Sixteen single substitutions in a nanobody against a DsrE family protein

The target is a DsrE family protein from Bacillota, and the binder is a nanobody; residues in both are numbered sequentially along the chains shown.

Target sequence: MSNKVLIIIATGEKEKALTGFFFAINSLKNEWFESVKVVLMGPSENLMANNQELQELTSDIFKYESPFACRFIAENNGLSENLVGQGYEVEYVGPIIATFIKAGYLPMVY

Starting binder sequence: QVQLVESGGGLVQAGGSLRLSCAASRRTPDTIFMAWFRQAPGKEREFVAKINLFSDSTTYGDSVKGRFTISRDNAEYLVYLQMDSLKPEDTAVYYCAALQGGSIYRPRSRGRYWGQGTQVTVSS

Co-folded model of the target and the binder:
Amino acid sequence: MSNKVLIIIATGEKEKALTGFFFAINSLKNEWFESVKVVLMGPSENLMANNQELQELTSDIFKYESPFACRFIAENNGLSENLVGQGYEVEYVGPIIATFIKAGYLPMVY
Amino acid sequence: QVQLVESGGGLVQAGGSLRLSCAASRRTPDTIFMAWFRQAPGKEREFVAKINLFSDSTTYGDSVKGRFTISRDNAEYLVYLQMDSLKPEDTAVYYCAALQGGSIYRPRSRGRYWGQGTQVTVSS
Repeated sequence: MSNKVLIIIATGEKEKALTGFFFAINSLKNEWFESVKVVLMGPSENLMANNQELQELTSDIFKYESPFACRFIAENNGLSENLVGQGYEVEYVGPIIATFIKAGYLPMVY
Repeated sequence: QVQLVESGGGLVQAGGSLRLSCAASRRTPDTIFMAWFRQAPGKEREFVAKINLFSDSTTYGDSVKGRFTISRDNAEYLVYLQMDSLKPEDTAVYYCAALQGGSIYRPRSRGRYWGQGTQVTVSS
């Protein structure tokens, strides 16, 4: 049975968000799991939209996987064009998270 | 394994219309989007359109925006691409895809299932 991981990055704290992103990137790069999915929901969306250093440090994620970002938060804070422009899938993430968990993904929250 | 079967391709004059269909053999439990890609001779596959299976939210490639419409029918296993105002530049093999997410600019990403393709030829 393969391991599948769902990494949810909700924090607005820079170092915690980086920890989640680097775990995701390294997991994908080294193929530690069968599948890794990444979702931004919460303060992390403002953080990633407004912090160029974080954007640069985490850009490798897009070589492997386009993270989702929550549309409700992105639209309420005017972030949708920015996040889409970086490569995020801006969607309502509740059903997406539920779908992955039901498919056997283990959630990890940062 | 899911199998995707495209149909509805053919020869059409510029300015004409075609409707493509994609049938999936079964539901894939972690599919988030159904999508259409196309590949012209000698070129890489390019994104055409996708539809979110939960919200019916749609996204289109810039070259087809306003002319093409992706939709799905009563069953989650059927997806359509309505192609209007066709141009010779739209000539390509059109592929249906089931996506778990990932970049729309990376047609060979993990977690994607592809159909065999259907040819669309637009004569000038």

Every structure and every outcome below was computed, not measured, so real experiments might disagree with them.

1. The first trial made the substitution Q100E in CDR3 of the starting binder. With Q100E, the predicted affinity of the binder for the target fell. Q100 had made only light contact with the target's K37, F68, F100 and Y105. With E100 in its place, the model did not settle on a reliable arrangement of the two proteins. An acid near the target's K37 might have been expected to help, so the contacts do not explain the loss. The starting binder remained the parent sequence.

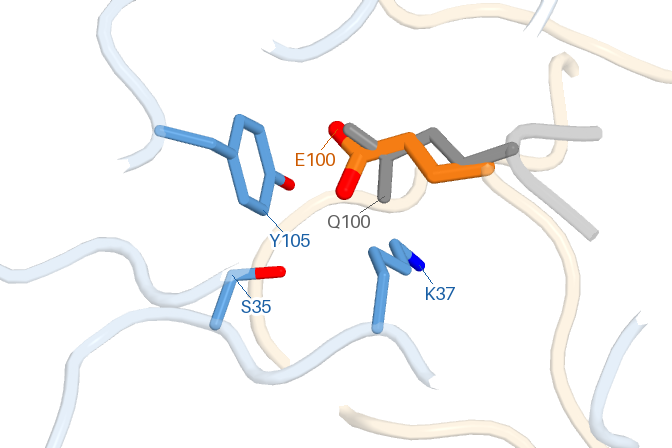
Close-up of Q100E, with the old side chain in gray, the new one in orange and the target's S35, K37 and Y105 in blue. The close-ups each come from a single predicted structure, whose polar contacts are dashed; a bond that most other predictions lack is treated as absent in the text.

2. The next trial made the substitution I32L in CDR1. Predicted affinity for the I32L variant went down. I32 had sat against a largely greasy patch of the target formed by F68, I96, T99 and F100. Leucine is just as hydrophobic and has the same number of atoms, but it branches at a different point, and no dependable pose emerged for it. A plausible inference is that this patch is sensitive to the shape of the side chain as well as to its greasiness. The parent sequence kept I32.

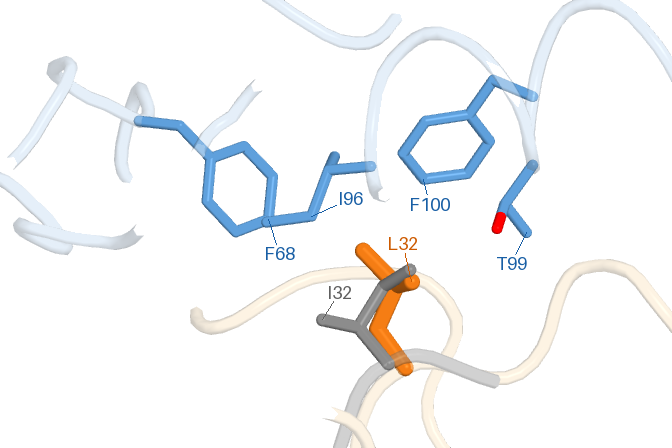
Close-up of I32L, with the target's F68, I96, T99 and F100.

3. The third trial made the substitution S103A in CDR3. Basically, S103A pushed predicted binding upward. The backbone of S103 had formed a hydrogen bond with the target's S66, whereas A103 had no lasting contact with the target. The contacts therefore do not explain the gain; if anything, they point the other way. S103A was carried forward into the parent sequence.

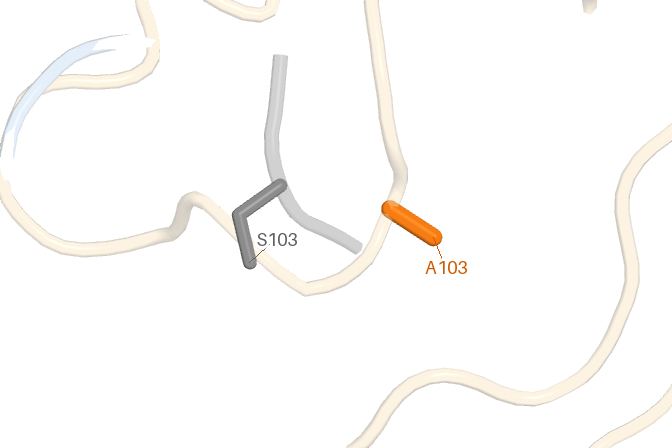
Close-up of S103A, with the old binder laid onto the new pose and no target residue close enough to be drawn.

4. The fourth trial returned to position 100 with the substitution Q100K. Here was the takeaway for Q100K: predicted binding deteriorated sharply. In this parent sequence, Q100 lay against the target's K37 and hydrogen-bonded to Y105. The K100 variant gave no trustworthy pose, so its new contacts could not be read. Lysine would bring a second positive charge close to K37, and repulsion between the two is a likely contributor. Q100 stayed.

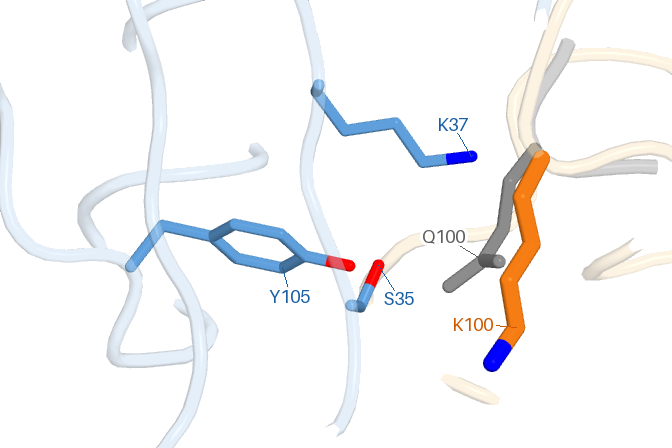
Close-up of Q100K, with the target's S35, K37 and Y105.

5. The fifth trial made the substitution D30Y in CDR1. With D30Y, the overall complex was predicted to be much more loosely bound. D30 had rested against the target's F100. Tyrosine is aromatic, which could in principle have suited that neighbor, but the model found no convincing placement for it. The substitution also removed a negative charge, and that loss may have mattered, although no charged partner for D30 was seen. The parent sequence kept D30.

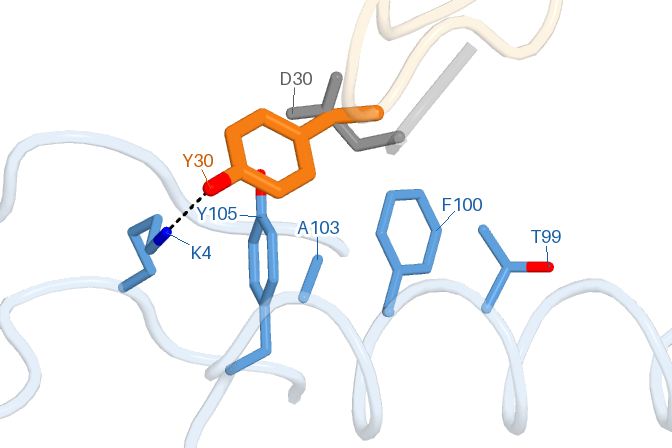
Close-up of D30Y, with the target's K4, T99, F100, A103 and Y105.

6. The sixth trial made the substitution Q100A. With Q100A, the predicted affinity of the binder for the target rose. The change gave up the hydrogen bond to the target's Y105 and the contact along K37, leaving A100 with only light touches on K37, F68 and F100. Fewer contacts came with a better prediction, so the contacts do not account for the result. Q100A joined S103A in the parent sequence.

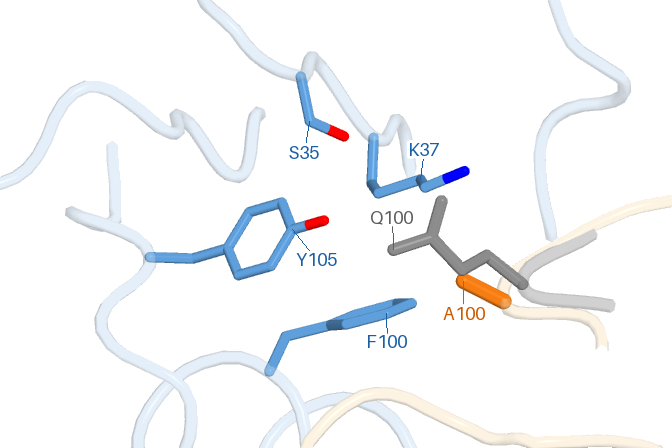
Close-up of Q100A, with the target's S35, K37, F100 and Y105.

7. The seventh trial made the substitution A100S. Predicted affinity for the A100S variant stayed about the same. The small polar S100 gained a hydrogen bond to the target's K37. Elsewhere, the binder's R106 lost its contact with Y64, and R110 lost a hydrogen bond to the backbone of E34. The gain and the losses may have roughly cancelled out. The parent sequence kept A100.

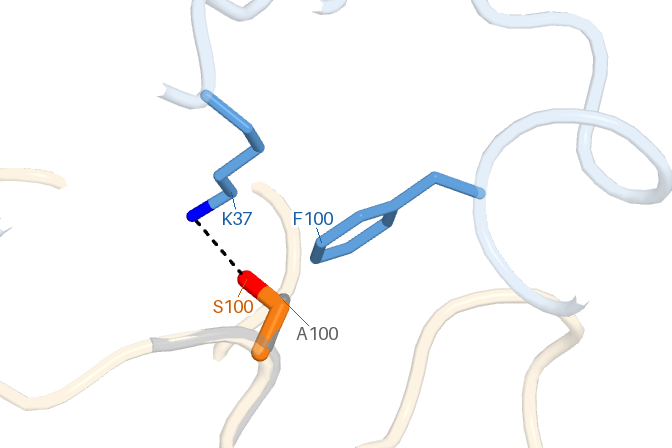
Close-up of A100S, with the target's K37 and F100.

8. The eighth trial made the substitution F33G in CDR1. Basically, F33G pushed predicted binding steeply downward. F33 had lain against the target's F68 and E91. Glycine has no side chain to fill that space, and the model no longer placed the binder with any assurance. Losing a large aromatic group beside F68 is the likely cause. F33 stayed in the parent sequence.

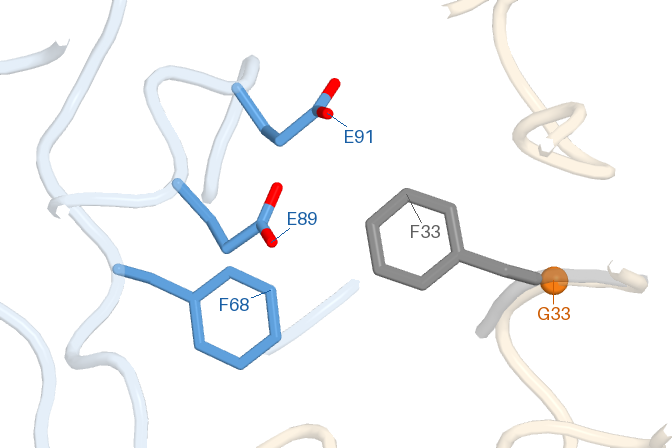
Close-up of F33G, with the variant laid onto the earlier design's pose and the target's F68, E89 and E91.

9. The ninth trial made the substitution N52T in CDR2. Here was the takeaway for N52T: predicted binding deteriorated. T52 kept the hydrogen bond to the target's E91 and even added contact with it. Around it, the binder's F33 shifted from E91 to E89, F54 reached I96, S55 gained a hydrogen bond to E91, and R110 lost its hydrogen bond to the backbone of E34. The local contacts look no poorer, so the decline may lie in this wider rearrangement, but that is uncertain. N52 was retained.

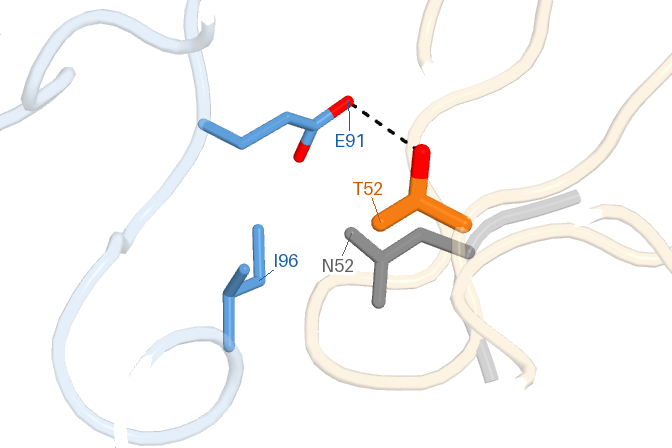
Close-up of N52T, with the target's E91 and I96.

10. The tenth trial made the substitution G101D in CDR3. With G101D, the overall complex was predicted to be far more loosely bound. G101 had made only slight contact with the target's K37 and F68. D101 formed a salt bridge with K37 and lay against F68, but it also came close to E65, another negative charge. Repulsion from E65 may have outweighed the attraction to K37. The parent sequence kept G101.

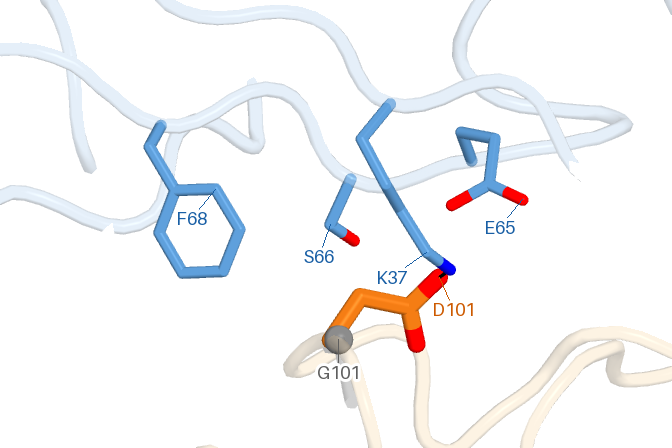
Close-up of G101D, with the target's K37, E65, S66 and F68.

11. The eleventh trial made the substitution D30S. With D30S, the predicted affinity of the binder for the target fell heavily. S30 still rested against the target's F100, as D30 had, so the listed contact does not explain the drop. Serine is smaller than aspartate and tyrosine is larger, yet both were predicted to be far worse. What they share is the loss of the negative charge, which is the simplest inference for both. D30 stayed.

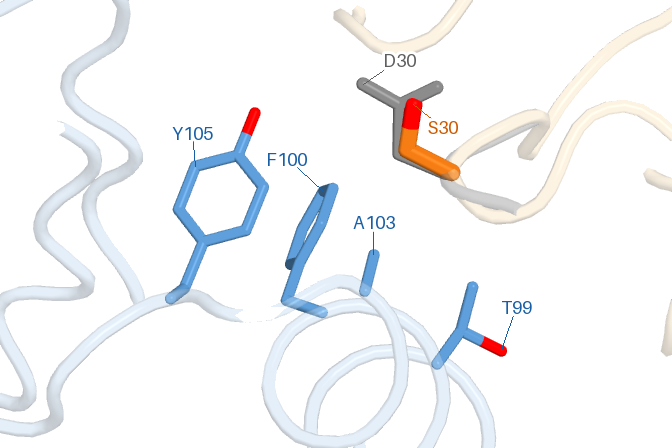
Close-up of D30S, with the target's T99, F100, A103 and Y105.

12. The twelfth trial made the substitution A100N. Predicted affinity for the A100N variant went up. Where A100 had only grazed the target, the side chain of N100 hydrogen-bonded to both K37 and Y105 and lay along K37, while its backbone formed another hydrogen bond to K37. The binder's D30 also gained contact with Y105. A short, uncharged, polar side chain appears to suit this spot. A100N was carried forward, replacing A100 in the parent sequence.

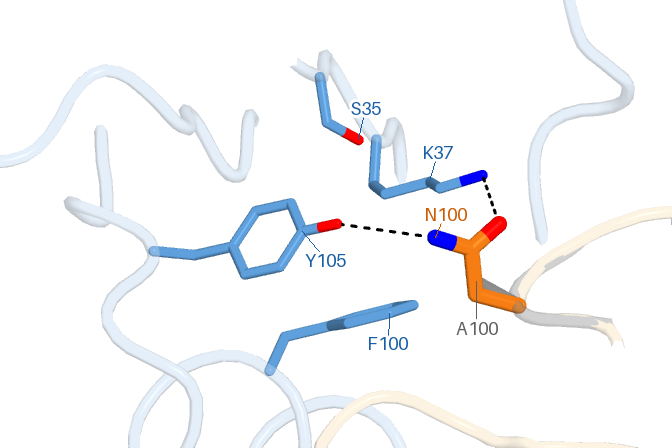
Close-up of A100N, with the target's S35, K37, F100 and Y105.

13. The thirteenth trial made the substitution P29S in CDR1. Basically, P29S pushed predicted binding nowhere much. P29 had sat against the target's A103, while S29 touched T99 and A103 only lightly. The binder's S57 gained a hydrogen bond to R71, and D30 lost its contact with Y105. These small changes may have offset one another. The parent sequence kept P29.

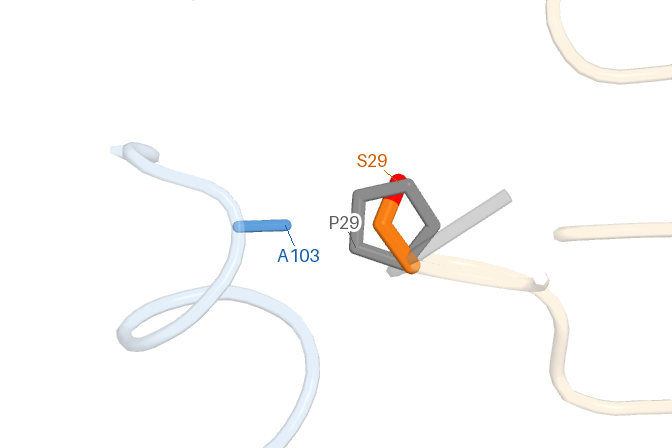
Close-up of P29S, with the target's A103.

14. The fourteenth trial repeated the substitution F33G, now in the newer parent sequence. Here was the takeaway for F33G: predicted binding again deteriorated greatly. F33 had covered the target's F68 and E91, and G33 held no stable contact. The binder's N52 swapped its hydrogen bond to E91 for looser contact, I32 lost I96, and D30 lost Y105. F54 did gain contact with I96, and S55 gained a hydrogen bond to E91. These gains evidently did not make up for the missing aromatic ring, the likeliest source of the loss. F33 remained.

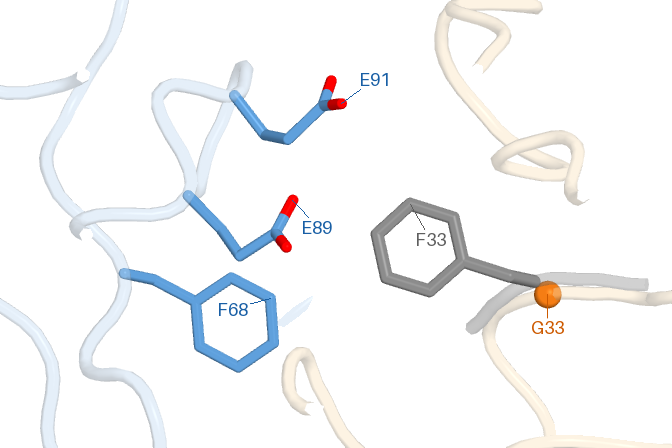
Close-up of F33G in the newer parent sequence, with the target's F68, E89 and E91.

15. The fifteenth trial made the substitution S55I in CDR2. With S55I, the overall complex was predicted to be much more loosely bound. S55 had brushed the target's E91 and Y92, and I55 pressed more fully against Y92. Meanwhile, the binder's R106 lost contact with Y64, and R108 lost its salt bridge with E31. A bulky, greasy side chain beside the charged E91 is probably a poor match, and the lost salt bridge may have added to the cost. S55 was kept.

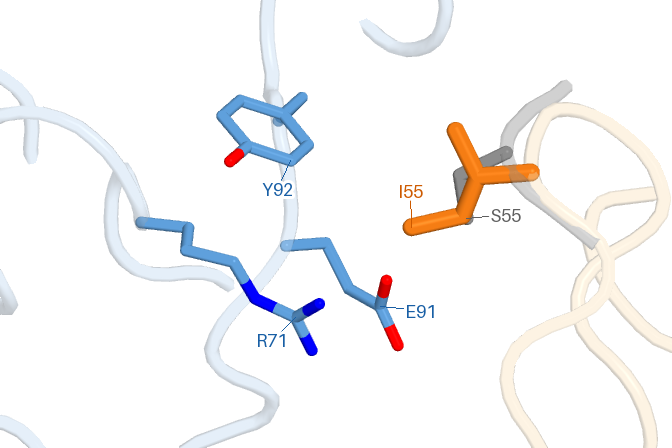
Close-up of S55I, with the target's R71, E91 and Y92.

16. The sixteenth trial made the substitution S57N in CDR2. With S57N, the predicted affinity of the binder for the target stayed roughly where it was. Both S57 and N57 made only faint contact with the target's R71 and E91. Swapping one uncharged polar side chain for another changed little at the interface, which fits the flat result. The parent sequence kept S57.

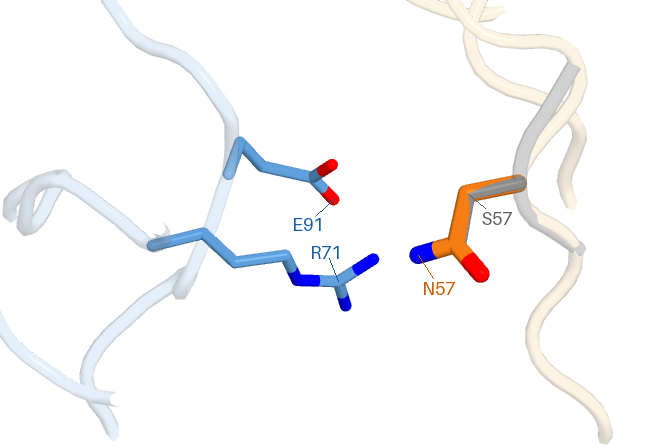
Close-up of S57N, with the target's R71 and E91.

The best design overall was therefore the parent sequence from the twelfth trial, which carries Q100N and S103A relative to the start. It was predicted to bind far better than the starting binder, with moderate confidence in its modelled interface.

Final binder sequence: QVQLVESGGGLVQAGGSLRLSCAASRRTPDTIFMAWFRQAPGKEREFVAKINLFSDSTTYGDSVKGRFTISRDNAEYLVYLQMDSLKPEDTAVYYCAALNGGAIYRPRSRGRYWGQGTQVTVSS

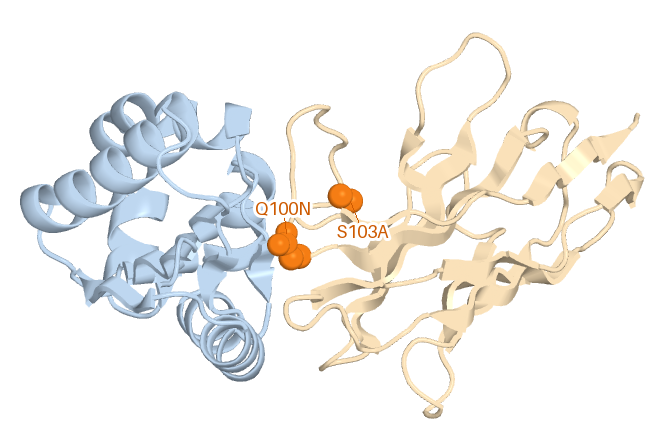
The whole final complex, with the target in pale blue, the binder in pale orange and the side chains that differ from the start as orange spheres.

What this target wants from a binder, as far as these predictions go, begins with a hydrophobic CDR1. They favor an aromatic F33 against the target's F68 and E91, and isoleucine rather than leucine at I32, against F68, I96, T99 and F100. They also favor keeping the acid at D30, since both uncharged replacements were predicted to be far worse.

At position 100, the predictions favor a short, neutral side chain, with asparagine the best of those tried. It can hydrogen-bond to K37 and Y105. Lysine and glutamate both did worse there than the original glutamine, so charge of either sign is best avoided. Next to it, G101 is best left alone, because an acid there also meets E65. Alanine at 103 was favored for reasons the contacts do not show.

In CDR2, the predictions favor N52 over threonine and a small, polar S55 over a bulky hydrophobe. Positions 29 and 57 tolerated the one change tried at each. Finally, K50 pairs with the target's E89, and R108 and R110 pair with E31. None of these three was varied, but their opposite charges make them sensible to keep.